# A minibinder against a DUF402 domain-containing protein

A phenylalanine on a target strand marked the site on this DUF402 domain-containing protein from Nocardiopsaceae, with several arginines in the surrounding loops and helices. Every structure and outcome below was computed by a prediction model, and none was measured experimentally.

Target sequence: MRLPRFTRSSRGEPPDRAASAPAESAEHRDRRESRRAFANEQGWHFAERAPHAIQGWPRTALPPGPLGRVRNEVTGFHAGRPFRVFDYEVSGAEPIIVYAVGLPRHVPYVYVQDREGGAHDLFVESRDRRYALAVLGDAVRADIREGAITDLVLDRDRLICTGTHASPSAIVSRLDALTTLVGHITDDVWTEWGSSP

Starting binder, 85 residues: MSEEERRFLREKRRRIIEYLERLEYGDVEIDEEERRRRREEEIEEYMEDGKFIINVKYKDKIIEIIAFVEDDILFARAKIRRRRR

This is the structural model for those sequences.
């Protein structure tokens, strides 16, 4: 078993058993250990790295630019739904936190923004306006606003949202908001546009 | 169109062009001035039947962005196709 000691992720260097690893920053180590402890307390699974977590994701679910790294992933079940939460790290930027919550059915892509000060309730990218309107009923729109959800993607079996605060209480609060939102999507959506994986 | 609507559509256009640049150049960094210069002069915008349409010619591609409002939501979608010779 090897303990990782890199603070900046030395690429592709399989060190001769650690002599070449740079020291990890205290901030990165504290974030990892806090996330690990949180997962253990909840009985959830923790992984230091999970590069396959974003495989096949639409690019609108993640910040623009080069693909980042998936760190400090927690997976489990919350309110009866599978979820995954991780830090997403891009060189030269502050890490963000990414949430993915499982959906009951496989659905078409839709991307939703709640832009501050906008002339409209929401800004939406969708190939099917009927589907997007069906997802965005009054209850879901209220959830987006009340949960301060600025970006939201539904695609295939997942709902994806990003955030900036990674404390355990912030994570639980966001998981509550997202699972509540999924529960407010009417059954008509799953029936008409949903499919089995 | 409001300024917020224009900004949203500009952001969507930028994401599509960055995607196409990534396909062509991979992870090679090019400066922003070079990038902007390569994209200049190929944007056509117009209104048709209450919809806002942006056609962007980028290299061998045409990006068509269509936007409209329904139920107080600004919808946008895009289609990318190859330019004819």
């Amino acid at each position: 078993m090897r303990l990782p000691r890199f603070t900046r992720s030395s690429r592709g260097e399989p060190p001769d058993r650690a002599a070449s690893a740079p020291a990890e920053s205290a901030e990165h180590r504290d974030r990892r250990e806090s996330r690990r402890a949180f997962a253990n307390e909840q009985g959830w699974h923790f992984a230091e790295r999970a590069p396959h977590a974003i495989q096949g994701w639409p690019r609108t679910a993640l910040p623009p630019g080069p693909l980042g790294r998936v760190r400090n992933e927690v997976t489990g079940f919350h309110a009866g739904r599978p979820f995954r939460v991780f830090d997403y790290e891009v060189s030269g930027a502050e890490p963000i936190i990414v949430y993915a919550v499982g959906l009951p059915r496989h659905v078409p892509y839709v991307y939703v923004q709640d832009r501050e000060g906008g002339a409209h309730d929401l800004f939406v990218e969708s190939r099917d306006r009927r589907y997007a309107l069906a997802v965005l009923g009054d209850a879901v729109r209220a959830d987006i606003r009340e949960g301060a959800i600025t970006d939201l993607v539904l695609d295939r079996d997942r709902l994806i949202c990003t955030g900036t605060h990674a404390s355990p209480s912030a994570i639980v609060s966001r998981l509550d908001a997202l699972t509540t939102l999924v529960g407010h999507i009417t059954d008509d959506v799953w029936t008409e546009w949903g499919s089995s994986p | 169109m409001s300024e917020e609507e224009r900004r949203f559509l500009r952001e969507k256009r930028r994401r599509i062009i960055e995607y196409l640049e990534r396909l062509e150049y991979g992870d090679v960094e090019i400066d922003e001035e070079e990038r902007r210069r390569r994209r200049e002069e190929e944007i056509e915008e117009y209104m048709e039947d209450g919809k806002f349409i942006i056609n962007v010619k980028y290299k061998d591609k045409i990006i068509e962005i269509i936007a409209f409002v329904e139920d107080d939501i600004l919808f946008a979608r895009a289609k990318i196709r190859r330019r004819r010779r």

That phenylalanine was the target's Phe123. The binder's fourth strand paired with the target's backbone at Leu122, Val124 and Ser126, while its first helix lay against Phe123 and Glu125. Each mutation was made on the best design so far, called the working design.

## The middle of the helix

R15W ranked better and was carried forward. The binder's Arg15 had only grazed the target's Thr60 and Tyr111. Tryptophan rested against both and Pro64, and hydrogen-bonded to the target's backbone at Arg59 and Leu62. Its broad ring probably covered a surface that the flexible arginine had left open.

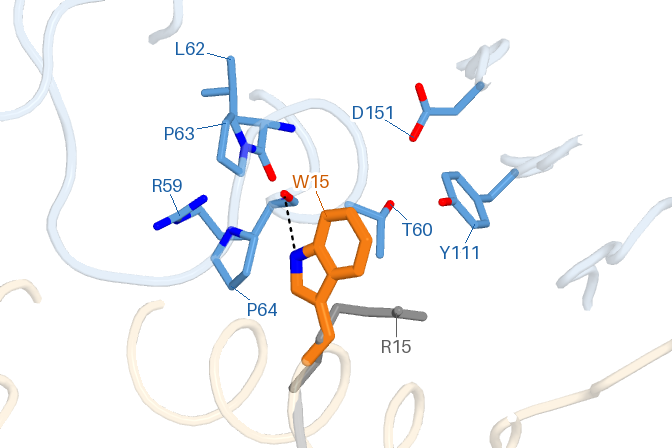
R15W near the target's Thr60, Pro64 and Tyr111, with the old side chain gray, the new one orange and target residues blue. Throughout, dashed lines are the polar contacts of just the one model drawn; the discussion ignores those that don't recur across predictions.

Y25R had a negative predicted effect. Neither side chain held a steady contact with the target, so local contacts did not explain the result, although the binder's Arg22 lost touch with the target's Arg59.

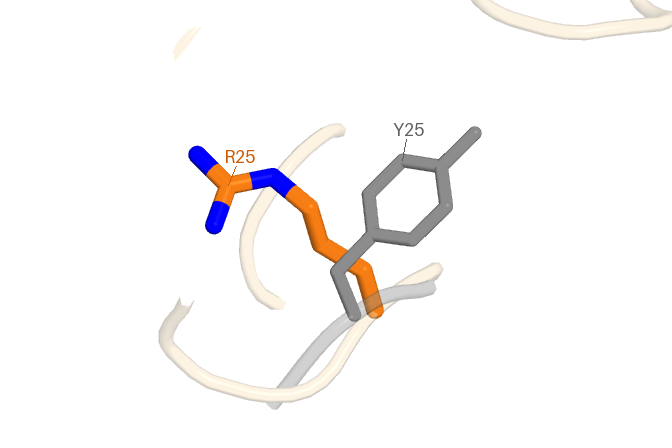
Y25R, with the old binder laid onto the new pose and no target residue close enough to draw.

With W15I, the modelled interface deteriorated. The binder shifted, and isoleucine met the target's Phe123 in place of all the tryptophan's partners. Hydrophobicity alone seemed insufficient here, since isoleucine has neither the ring's reach nor its hydrogen-bond donor.

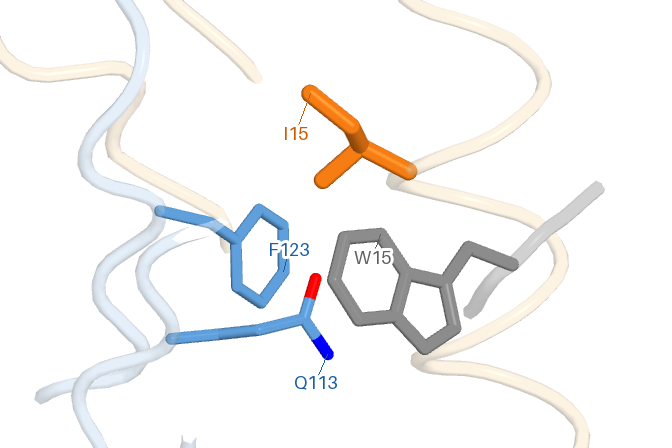
W15I near the target's Gln113 and Phe123, with the old binder laid onto the new pose.

## The third strand

E70R was inferior by the score. The binder's Glu70 had formed a salt bridge with the target's Arg129, and the mutation put two positive charges together instead, a likely source of repulsion. The neighboring binder residue, Asp71, also lost its salt bridge to the target's Arg141.

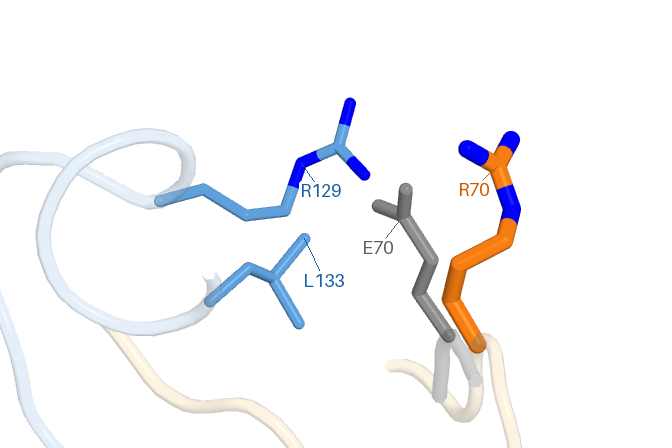
E70R beside the target's Arg129 and Leu133.

## Along the helix

The modelled interface improved with Y19N, which joined the working design. The binder's Tyr19 had leaned on the target's Pro58 and Arg59. Asparagine instead touched Thr60 and Tyr109 and hydrogen-bonded to Tyr109 and the Arg59 backbone, while the binder's Arg22 gained a hydrogen bond to the target's Trp57 backbone. This patch appeared to suit a polar partner.

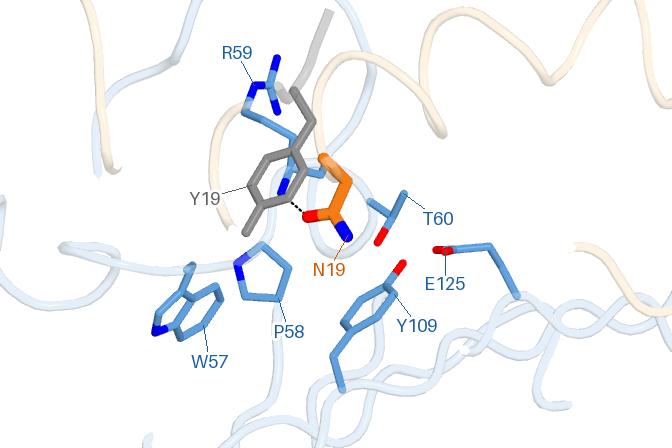
Y19N among the target's Pro58, Arg59, Thr60 and Tyr109.

F8I ranked far worse. The binder's Phe8 had lain against the target's Gln113, Arg115 and Phe123, whereas isoleucine reached only His120 in a shifted pose. Nearby, the binder's Glu4, Glu5 and Leu9 lost their links to the target's Arg115, His120 and Phe123, respectively. The flat ring may have seated this whole end of the helix.

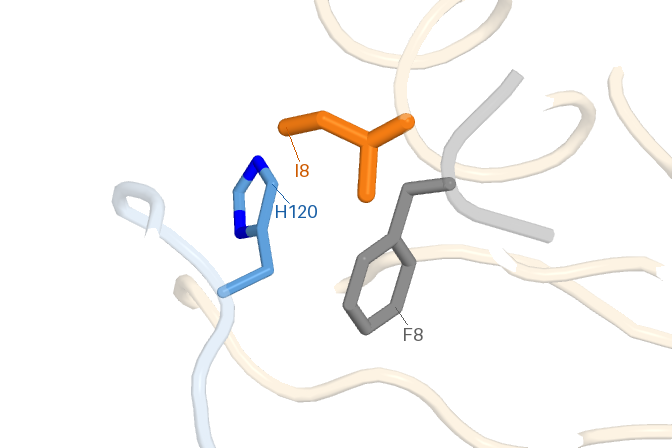
F8I near the target's His120, with the old binder laid onto the new pose.

## The start of the fourth strand

The predicted effect of I73W was strongly negative. The binder's Ile73 had nestled among the target's Leu122, Val124 and Arg141, but with tryptophan the model could not place the binder reliably. The ring was probably too bulky for that space.

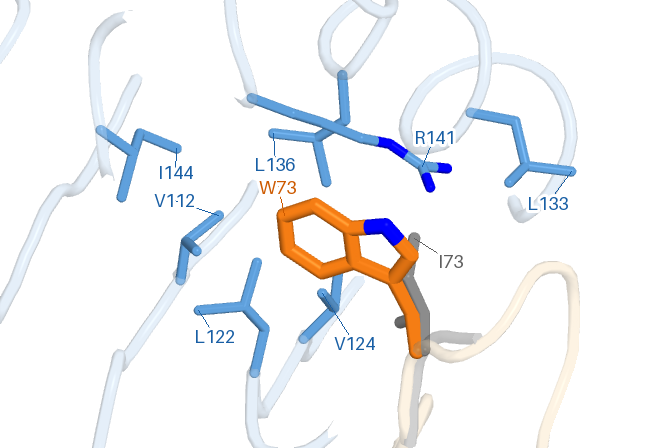
I73W among the target's Leu122, Val124, Leu136 and Arg141.

## The helix beside the target's Trp57 loop

R22K left the ranking essentially unchanged and was not kept. The binder's Arg22 had hydrogen-bonded to the target's backbone at Gly56 and Trp57, while sitting near the like charge of Arg156. Lysine retained the Trp57 bond and lay against Arg59, so either long, basic side chain seemed adequate.

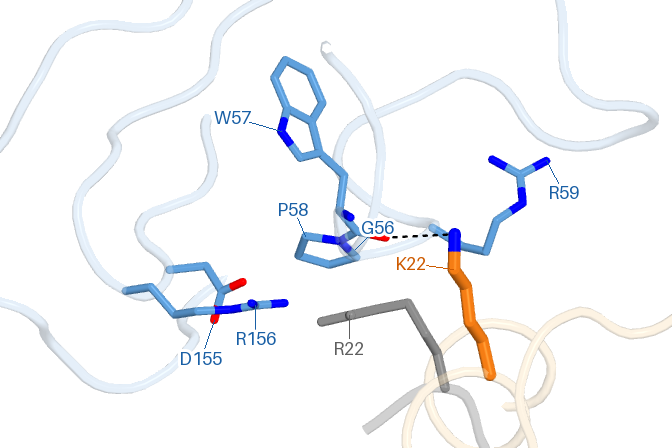
R22K near the target's Gly56, Trp57, Arg59 and Arg156.

N19R was likewise neutral by the score, and the binder kept Asn19. Arginine preserved the contact with the target's Thr60 and the hydrogen bond to Tyr109, and added a salt bridge to Glu125. However, the bond to the Arg59 backbone disappeared, as did the one from the binder's Arg22 to the target's Trp57. Gains and losses may have cancelled.

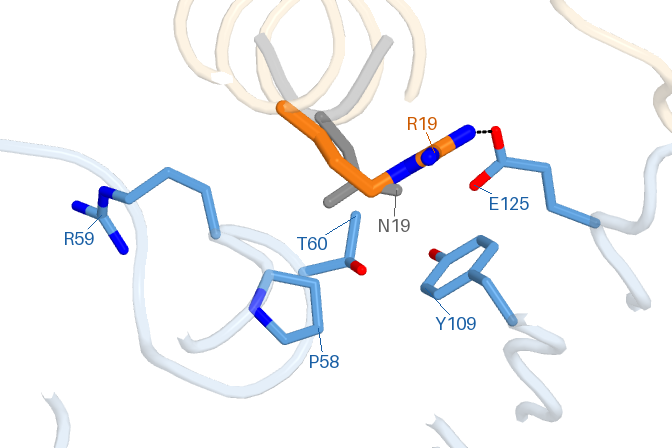
N19R among the target's Thr60, Tyr109 and Glu125.

## The paired strand and its loop

F75Y was superior by the score and entered the working design. The binder's Phe75 had touched the target's Val124, Arg129, Ala132 and Leu133. Tyrosine stayed against Arg129 and Ala132 and added hydrogen bonds to the backbone of Ser126 and Arg129. Satisfying those backbone groups with a hydroxyl plausibly outweighed the lost hydrophobic contacts.

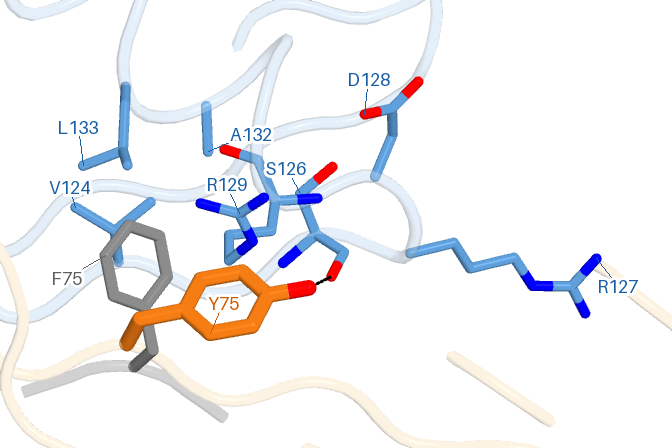
F75Y near the target's Ser126, Arg129 and Ala132.

A76V ranked worse. Valine kept the alanine's backbone pairing with the target's Val124 and Ser126 and its contact with Phe123, and also reached Glu125. Yet the binder's Ile73 lost the target's Leu136 and Arg141, and its Lys12 lost Tyr111. The branched side chain may have nudged both strand and helix out of their preferred fit.

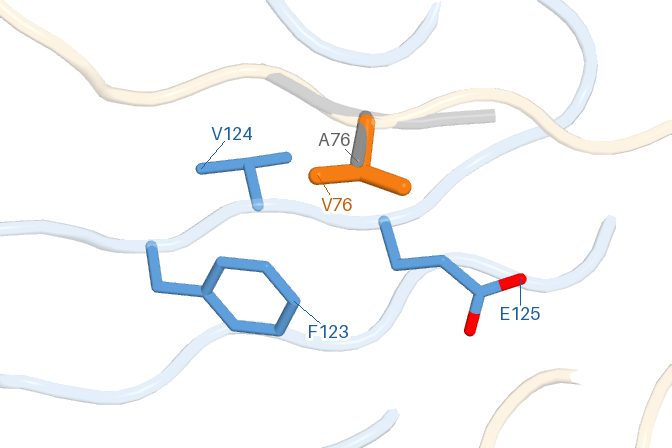
A76V opposite the target's Phe123, Val124 and Glu125.

D71P made the modelled interface deteriorate sharply, leaving no dependable pose. The binder's Asp71 had hydrogen-bonded through its backbone to the target's Arg141. Proline restricts backbone geometry and may have distorted the loop leading into the paired strand.

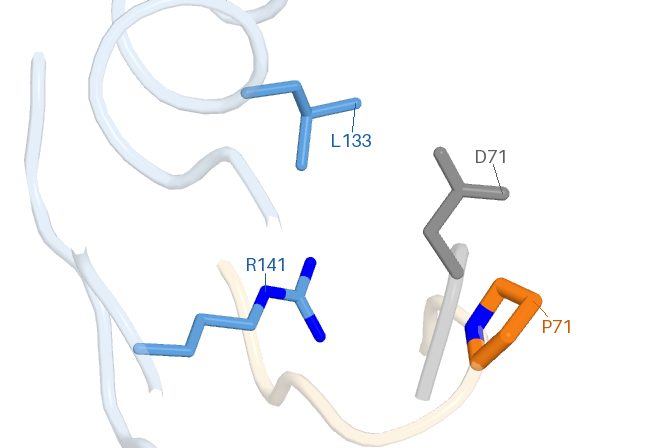
D71P near the target's Leu133 and Arg141.

L74Q was far inferior by the score. The binder's Leu74 had paired with the target's Leu122 and Val124 through its backbone, with its side chain against Arg115 and Phe123. No convincing complex emerged with glutamine. Since it could in principle make the same backbone bonds, the loss of a nonpolar side chain was the likelier cause.

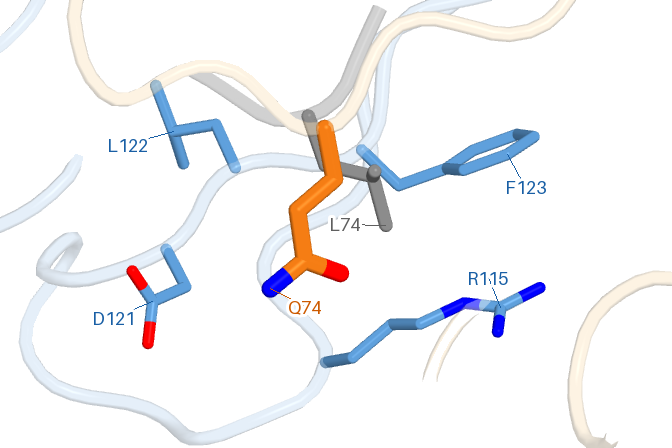
L74Q beside the target's Arg115, Leu122 and Phe123.

I73L made little predicted difference and was not adopted. Leucine met the same target residues as isoleucine: Leu122, Val124, Leu136 and Arg141. At this size, the exact branching seemed unimportant.

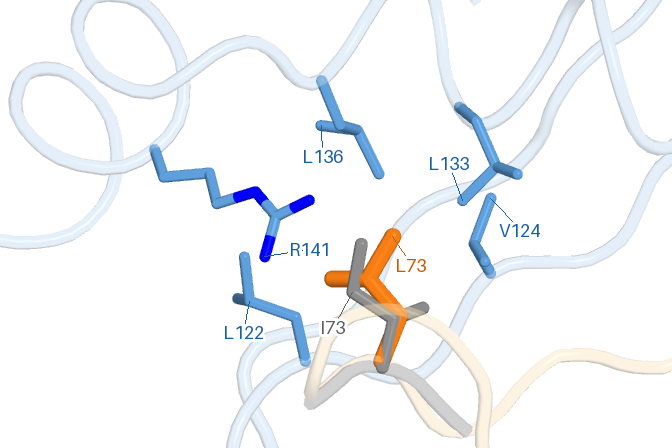
I73L among the target's Leu122, Val124, Leu136 and Arg141.

I73E ranked far worse, and the binder's placement became uncertain. Although the target's Arg141 offered a possible charge partner, the other neighbors were aliphatic, and burying a carboxylate among them was probably too costly.

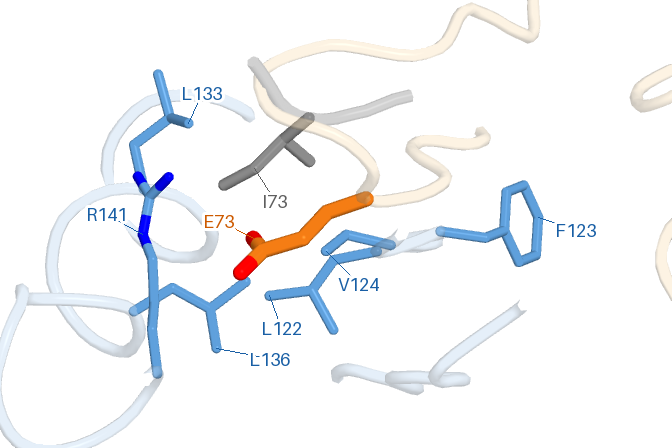
The I73E variant laid onto the earlier pose, near the target's Leu122, Val124, Leu136 and Arg141.

## Beside the target's Phe123 and Arg129

L9K had a strongly negative predicted effect. The binder's Leu9 had rested on the target's Phe123, and with lysine the model settled on no trustworthy arrangement. A charge probably fitted poorly in the nonpolar cluster around that ring.

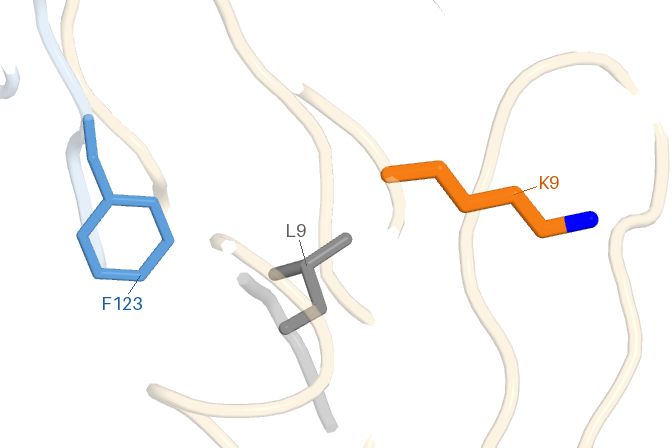
The L9K variant laid onto the earlier pose, beside the target's Phe123.

With E70P, the modelled interface deteriorated severely, and no reliable pose remained. The binder's Glu70 had touched the target's Leu133 and formed the salt bridge with Arg129. Proline removed that charge and may also have bent the third strand; the two effects could not be separated.

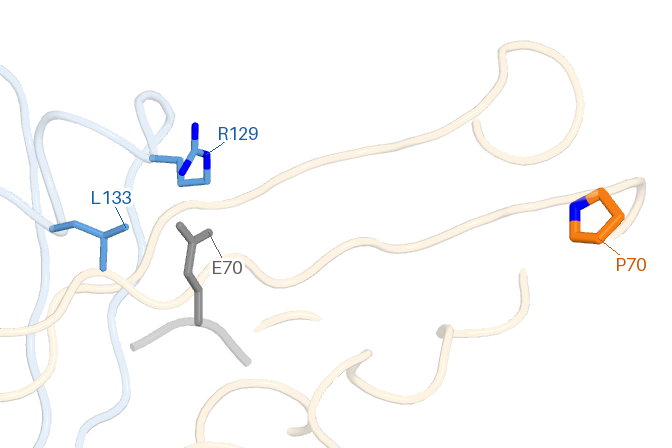
The E70P variant laid onto the earlier pose, near the target's Arg129 and Leu133.

## What this target wants from a binder

The best design carried R15W/Y19N/F75Y. It ranked far better than the start, and its interface was predicted with confidence.

Final sequence: MSEEERRFLREKRRWIIENLERLEYGDVEIDEEERRRRREEEIEEYMEDGKFIINVKYKDKIIEIIAFVEDDILYARAKIRRRRR

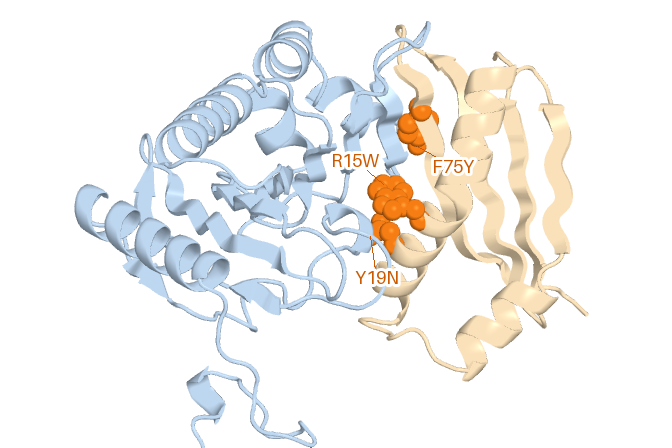
The final complex, with the target pale blue, the binder pale orange and side chains that differ from the start as orange spheres.

The predictions favored a binder strand paired with the target's Leu122 to Ser126, and nonpolar side chains gathered around its Phe123. On the binder, that meant an aromatic ring at position 8, leucines at 9 and 74, and a small alanine at 76. Position 73 suited a medium aliphatic residue, either isoleucine or leucine.

Around this core, the model preferred side chains able to hydrogen-bond. Binder position 15 did best with tryptophan against the target's Thr60 and Tyr111, 19 with asparagine or arginine reaching Tyr109, and 75 with tyrosine reaching the Ser126 and Arg129 backbone. Glutamate was favored at 70, opposite the target's Arg129, while 22 accepted arginine or lysine.

The predictions argued against polar or charged replacements at binder positions 9, 73 and 74, extra bulk at 73 or 76, isoleucine at 8 or 15, arginine at 25 or 70, and proline at 70 or 71.